Target, a GAF domain-containing protein from Burkholderiales: MTLEQKLDRLAQAAHALGRAKDAEARWSEISRVAESVLGYSLLTGLVYLKEQRLMRRIFSSDETVSPLGGFKATGKGPWSTRVLEQGLPYVGSDEADIRSVFSESEMLIDRGLHSVLNLPVCCEGNVIGSLNLLDRRHAYDHLDERVMNLFAGICAPTFMLAHEAERGAAAELDASKLDSV

Starting design, a minibinder of 67 residues: RIEELVEEFDGVTEEEVEELAAEAAAEIAGPDNPEADDFLVEVTDEQARLLLSEGFWDRVEEALEER

Structure prediction before any mutation:
């Protein structure tokens, strides 16, 4: 697929995303264009709650590998600095890189997931979530930054909506603790 | 909530509150050494509940009081 074909697919997806009526329809379009222009064996979307250093999985293309509602805690090391603070994509090329990023790395490796693209999604200069694409070894070594950046950009409204929903749910959970002893 | 703690405690910066919040989060769930170990760590629902609760911010506030 040429660069022009990929950009055309992304333009079509941006239009379809604006017309999608719910989160299921939006993630269907995101999944389709991601497979077409980037490729993946597993796609997940996580919302980032910066103050708690917590990410929550809000989409998974394979719930047998990565179920919805899964939470991940983050640190302040090189990966978090790059992806969550600087808003820069991370590419892990092989199993060693998968082990450096995911606590569940051996499960992913056993499923043939030997490389990763962690693509932050930003709003107002802040990371509000990430798109995570996993595939066979070296699948993301030669990405075109224009394709990657445009894909993240067209996903931002979906993440803004999901991020606001997660903030509302977090506040409601905190309020419900009154009966704990 | 970081803004509230910066206003509540004299001479505390956002960066200092963020650092204490990161330490508190790591005690509940996260890499053993968050500055050097940068795993995305799966957490239990109970750990997530604690991180999202007032108990988390109580830990951050206690750390600020000890400064």
């Amino acid at each position: 697929m040429t660069l022009e074909q990929k950009l055309d697919r992304l333009a079509q997806a941006a239009h379809a995303l604006g017309r999608a009526k719910d989160a299921e329809a939006r993630w269907s379009e995101i999944s389709r264009v991601a497979e077409s222009v980037l490729g993946y064996s597993l796609l997940t979307g996580l919302v980032y709650l910066k103050e708690q250093r917590l990410m929550r999985r809000i989409f998974s293309s394979d719930e047998t590998v990565s179920p919805l509602g899964g939470f991940k805690a983050t640190g302040k090391g090189p990966w978090s600095t790059r992806v969550l603070e600087q808003g820069l994509p991370y590419v892990g090329s092989d199993e060693a890189d998968i082990r450096s990023v995911f606590s569940e790395s051996e499960m992913l490796i056993d499923r043939g997931l030997h490389s990763v693209l962690n693509l932050p999604v930003c709003c107002e200069g802040n990371v509000i979530g990430s798109l995570n694409l996993l595939d066979r070894r070296h699948a993301y070594d030669h990405l075109d930054e224009r394709v990657m950046n445009l894909f993240a950009g067209i996903c931002a409204p979906t993440f803004m909506l999901a991020h606001e929903a997660e903030r509302g749910a977090a506040a409601e959970l905190d309020a419900s603790k009154l009966d704990s002893v | 909530r970081i803004e509230e703690l910066v206003e509540e405690f004299d001479g505390v910066t956002e960066e200092e509150v963020e650092e204490l919040a990161a330490e508190a989060a790591a005690e509940i769930a996260g890499p053993d050494n968050p500055e050097a170990d940068d795993f995305l760590v799966e957490v239990t629902d109970e750990q997530a509940r604690l991180l999202l609760s007032e108990g988390f911010w109580d830990r951050v506030e206690e750390a600020l009081e000890e400064r």

The site on the target combines strands, loops and helices. The strands supply nonpolar side chains, including Leu54, Met55, Phe71 and Ala73, alongside the basic Arg53, Arg57 and Lys72. A loop from Thr74 to Gly77 leads into a helix bearing Trp79, and the stretches around Glu51, Val101 and Asp174 complete the surface. Every structure and outcome described here is a computational prediction, and none has been measured at the bench. The starting design has no reliably modelled position on the target.

The first candidate carries Leu40→Pro in a binder loop, and the predicted outcome is a gain of affinity. The binder now takes up a defined position, with Pro40 resting against the target's Met55, Lys72, Thr74 and Trp79. Proline restricts the backbone and offers a compact nonpolar ring, so it may both shape the loop and fit this patch. The replacement is carried forward.

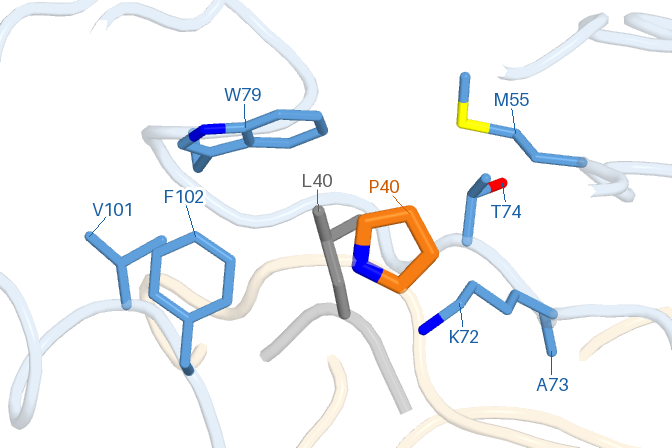
Leu40→Pro among target residues including Met55, Lys72, Thr74 and Trp79, with the old side chain gray, the new one orange and the target's residues blue. Dashes in these pictures mark polar contacts in a single prediction; a bond that most other predictions lack is treated as absent in the text.

Engineered into the best design so far, Ala48→Gly is predicted to loosen binding greatly. Ala48, in the binder's third helix, lies against the target's Phe71, whereas the glycine variant cannot be placed with confidence. Glycine removes the methyl group that meets the aromatic ring and also tends to destabilize helices, and either effect could explain the loss. Alanine stays.

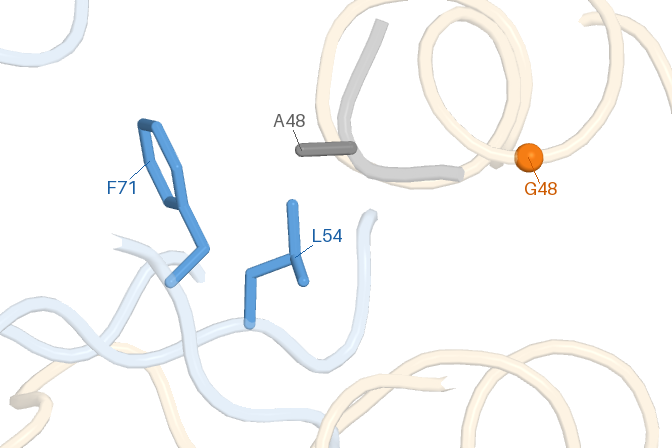
Ala48→Gly beside the target's Leu54 and Phe71.

The loop replacement Glu35→Arg seems, in the model, to matter little for binding. The glutamate only grazes the target's Gly77 and Pro78, and the arginine finds no lasting partner. Reversing the charge apparently sacrifices little and adds little here, and Glu35 is retained.

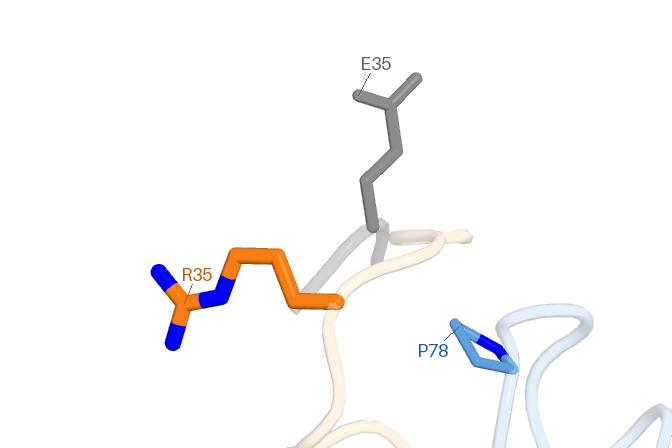
Glu35→Arg near the target's Pro78.

In this binder, Glu42→Asp does not appreciably alter predicted binding. The loop glutamate leans on the target's Lys72. The shorter aspartate forms a salt bridge with that lysine but also lies near the target's acidic Glu104, while elsewhere the binder's Glu18 gains a backbone hydrogen bond to the target's Arg53. Attraction and repulsion may roughly cancel, and the replacement is not adopted.

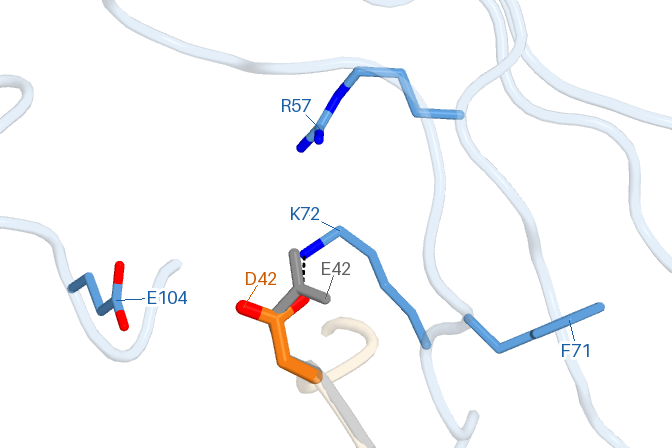
Glu42→Asp with the target's Arg57, Phe71, Lys72 and Glu104.

Together, Leu51→Gln and Ser53→Leu are expected to disfavor complex formation strongly. Beforehand, Leu51 in the binder's third helix meets the target's Leu54, and Ser53 in the following loop brushes the target's Asp174. Afterwards, no dependable arrangement emerges. A polar amide may be a poor partner for the target's leucine, but the new bulk at binder position 53 could also be responsible. Both replacements are dropped.

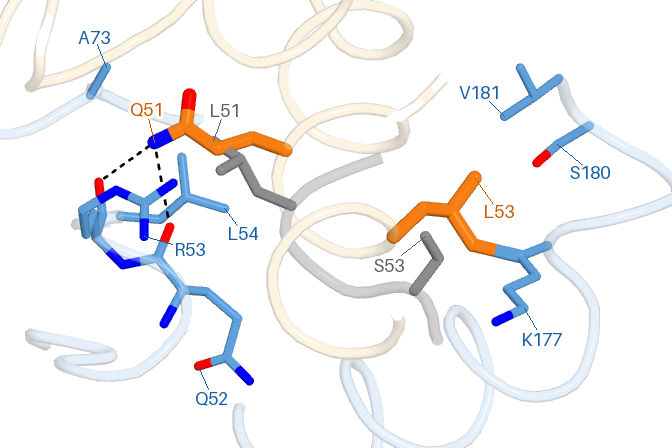
Leu51→Gln and Ser53→Leu with target residues including Arg53, Leu54, Ala73 and Lys177.

For Leu51→Met alone, the predicted outcome is essentially no change in affinity. Methionine keeps the contact with the target's Leu54 and reaches its Arg53 and Ala73 as well. The broader contact brings no evident advantage in this candidate, perhaps because a flexible side chain costs more to hold in place. The best design so far keeps leucine.

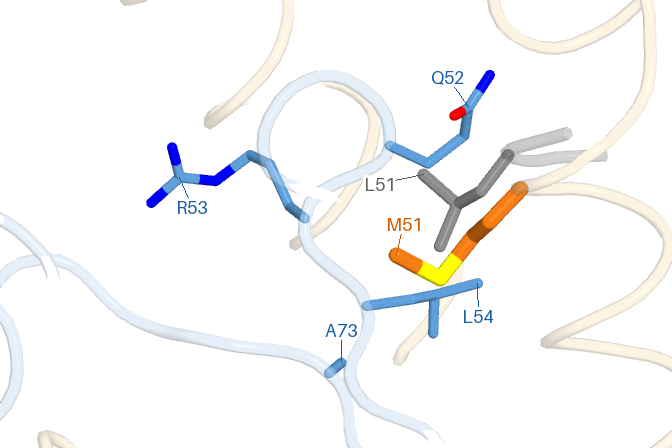
Leu51→Met with the target's Gln52, Arg53, Leu54 and Ala73.

Introduced into the binder's second helix, Ala29→Lys loosens binding in the model. The alanine is just within reach of the target's Ala73, and with lysine the binder's placement becomes uncertain. A long, positive side chain may be hard to accommodate so close to a target surface already rich in basic residues. Ala29 remains.

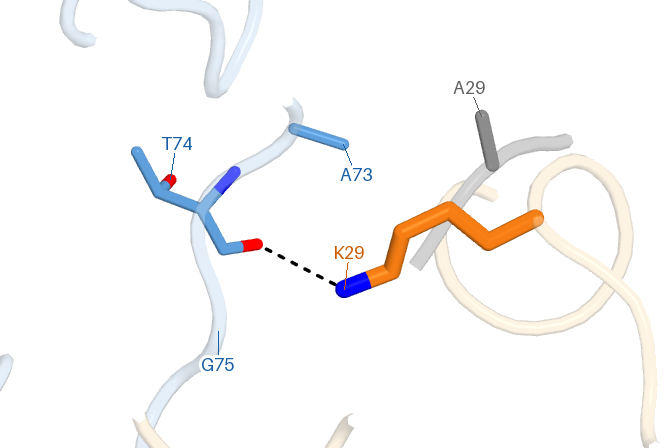
Ala29→Lys beside the target's Ala73, Thr74 and Gly75.

The pair Asp37→Val and Leu51→Asn seems to hurt predicted binding. The binder's loop residue Asp37 has no persistent contact to lose, whereas its Leu51 lies against the target's Leu54, and the doubly changed binder has no well-defined position. As with glutamine, a polar amide at position 51 accompanies a loss, which suggests a preference for nonpolar side chains there. Neither amide is tested alone, however, so the inference is tentative. The pair is set aside.

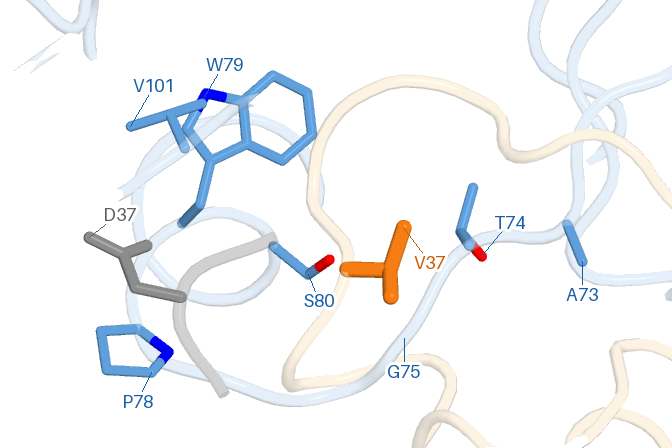
Asp37→Val with target residues including Ala73, Thr74, Gly75 and Trp79.

In the binder's third helix, Arg49→Leu leaves computed binding about the same. The arginine sits near a like charge, the target's Lys177, and leucine exchanges that for a nonpolar contact with the target's Leu173. Meanwhile, the binder's Glu54 loses a backbone hydrogen bond to the target's Asp174, which may offset the benefit. Arg49 is kept.

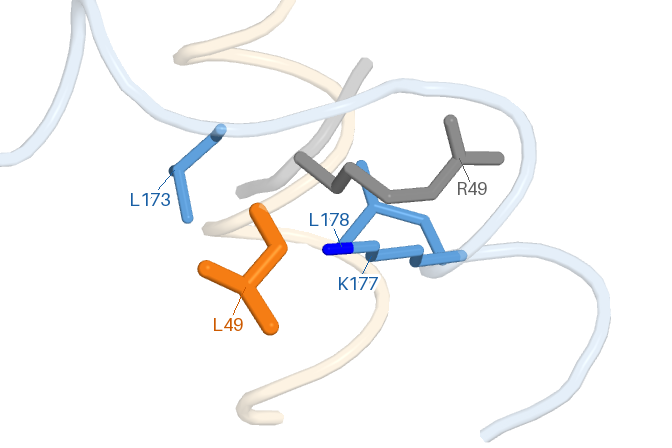
Arg49→Leu with the target's Leu173, Lys177 and Leu178.

Asp37→Leu is predicted to favor complex formation. Where the aspartate has no regular partner, Leu37 makes a main-chain hydrogen bond with the backbone of the target's Lys76. The binder's Val43 and Ala48 also gain contacts with the target's Lys72 and Leu54, respectively, although its Glu42 now lies near the like-charged target Glu104. Since the new bond involves no side chain, leucine may act by changing how the loop sits. It is carried forward.

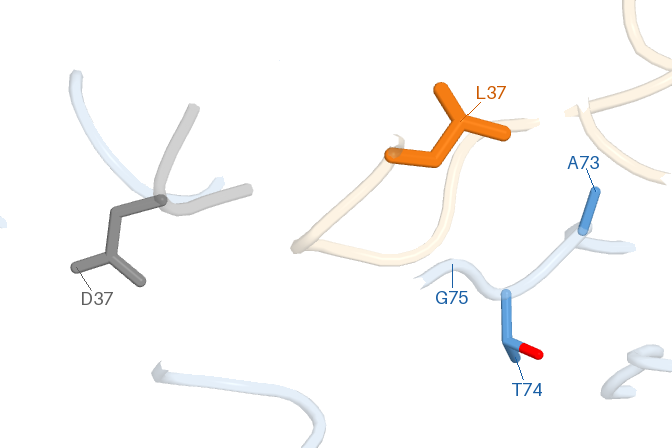
Asp37→Leu beside the target's Ala73, Thr74 and Gly75.

For Leu51→Met combined with Val60→Ile, the computed outcome is a gain of affinity. Met51 again extends beyond the target's Leu54 to Arg53 and Ala73, while position 60, in the binder's fourth helix, has no sustained target contact with either side chain. The binder's Leu37 settles onto the target's Ala73 and Thr74, but its Asp38 loses contacts with the target's Gly77 and Trp79, including a hydrogen bond. Methionine alone is neutral in the earlier design, so the gain could reflect Ile60, the presence of Leu37, or a combined effect. Both replacements are kept.

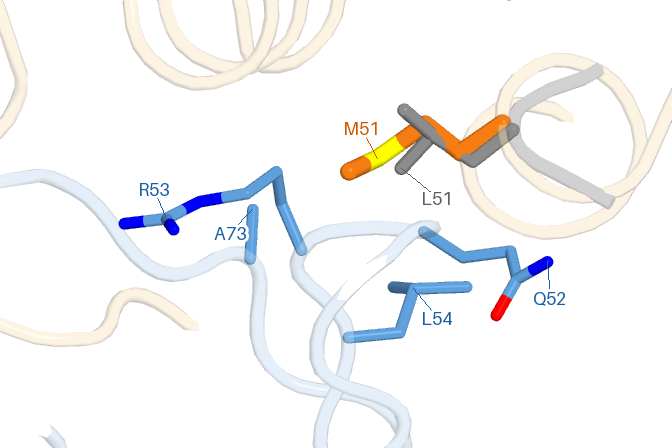
Leu51→Met against the target's Gln52, Arg53, Leu54 and Ala73.

Built into the best design so far, Phe39→Pro tightens modelled binding. The loop phenylalanine spans the target's Ser100 through Ser103, whereas proline meets only Ser100 and Val101. Nearby, the backbone hydrogen bonds rearrange: the binder's Pro34 now pairs with and rests on the target's Lys76, and its Leu37 pairs with the target's Gly75 instead of Gly77. The binder's Glu18 loses a salt bridge to the target's Lys76, and its Glu42 moves clear of the target's Glu104. A stiffer loop may be worth more than the lost aromatic surface, and Pro39 is adopted.

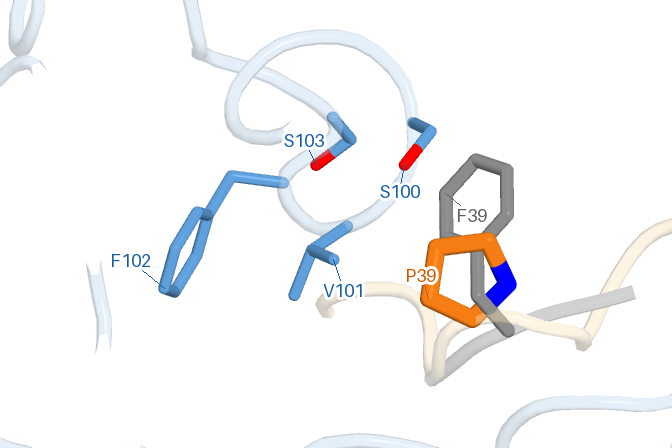
Phe39→Pro with the target's Ser100, Val101, Phe102 and Ser103.

Ala21→Val, in the binder's second helix, appears from the prediction to hurt binding. Alanine lightly touches the target's Arg53, and valine engages it more fully, as does the neighboring binder residue Ala22. However, the binder's Phe56 loses contact with the target's Gln52. The branched side chain may shift the binder or suit the helix less well, though the contacts do not settle the cause. Alanine stays.

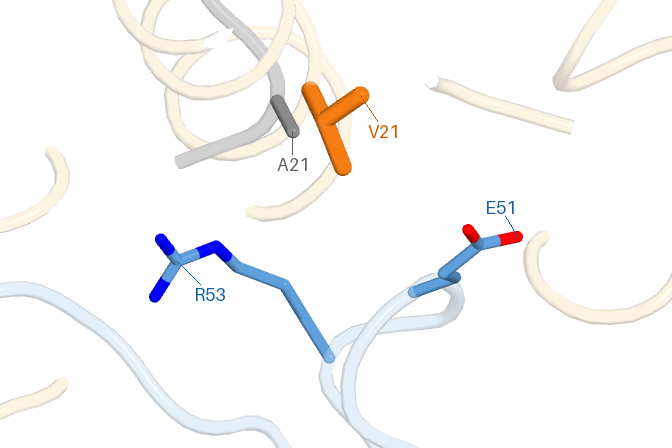
Ala21→Val near the target's Glu51 and Arg53.

In the same helix, Glu19→Tyr boosts predicted binding. The glutamate forms a salt bridge with the target's Lys76, and the tyrosine instead lies against that residue. The binder's Asp38 gives up its own contact with the lysine, and its Glu42 is again close to the target's Glu104. An aromatic ring can cover the hydrocarbon part of a lysine, which may be worth more than an ion pair competing with water. Tyr19 is retained.

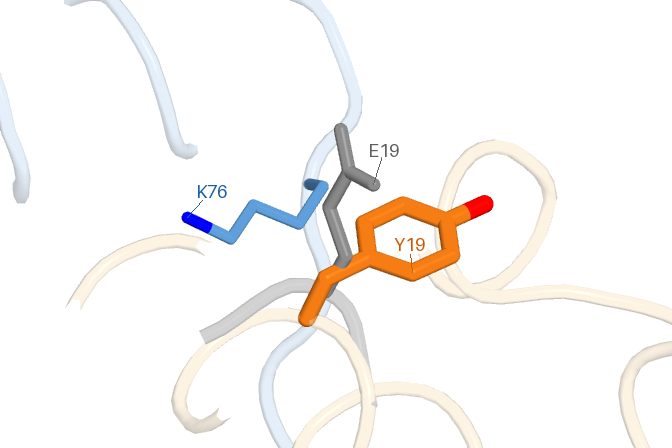
Glu19→Tyr beside the target's Lys76.

Glu35→Lys is expected to disfavor complex formation by a wide margin. The loop glutamate skims the target's Lys76 and Gly77, while the lysine holds no stable contact. Distant contacts change too: the binder's Glu27 gains a salt bridge with the target's Arg53 and touches its Lys76, the binder's Arg1 and Ile2 leave the target's Glu51, and the binder's Glu18 loses a salt bridge with the target's Lys50. Charge alone is an incomplete explanation, since arginine is tolerated here in an earlier design. The remodelled loop may be more sensitive to a positive charge near the target's Lys76. The replacement is rejected.

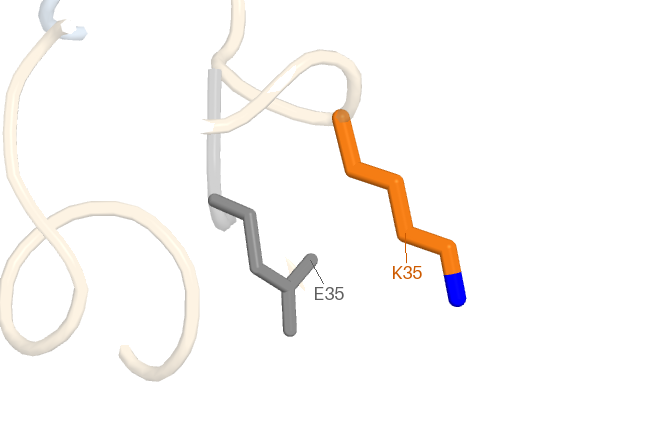
Glu35→Lys, with no target residue close enough to be drawn.

The best design overall carries Glu19→Tyr, Asp37→Leu, Phe39→Pro, Leu40→Pro, Leu51→Met and Val60→Ile. Its interface is modelled with confidence, and it is predicted to bind far better than the starting design.

Final sequence: RIEELVEEFDGVTEEEVEYLAAEAAAEIAGPDNPEALDPPVEVTDEQARLMLSEGFWDRIEEALEER

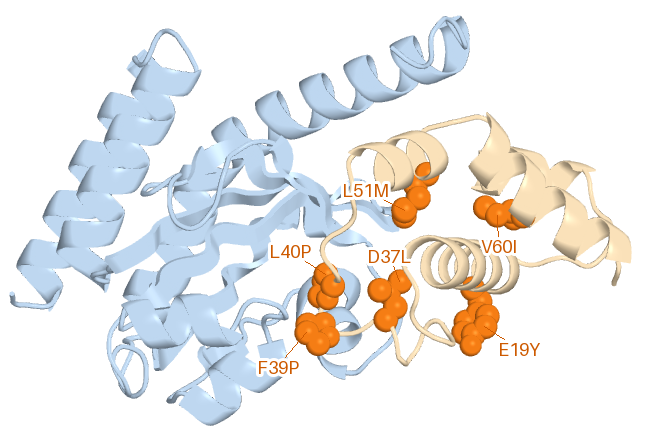
The whole final complex, with the target pale blue, the binder pale orange and the side chains that differ from the start shown as orange spheres.

For this target, the predictions favor a conformationally restrained binder loop that combines nonpolar contact with backbone hydrogen bonding. Proline suits position 39, against the target's Ser100 and Val101, and position 40, against its Lys72, Thr74 and Trp79. Leucine suits position 37, along the target's Ala73 to Gly75. The backbones of binder residues 34, 37, 41 and 43 pair with those of the target's Lys76, Gly75, Ala73 and Phe71, respectively. In the final model, the binder's Asp38 adds hydrogen bonds to the target's Trp79 and Ser80, and its Glu42 forms a salt bridge with the target's Arg57.

On the binder's helices, the predictions favor tyrosine at 19 against the target's Lys76, alanine at 48 against its Phe71, and a nonpolar methionine or leucine at 51 against its Leu54, with methionine showing a gain only in the candidate that also introduces Ile60. They argue against glycine at 48, valine at 21, lysine at 29 or 35 and, less certainly, polar amides at 51. Added contact does not by itself improve predicted binding, so each replacement is best judged by what happens across the whole interface.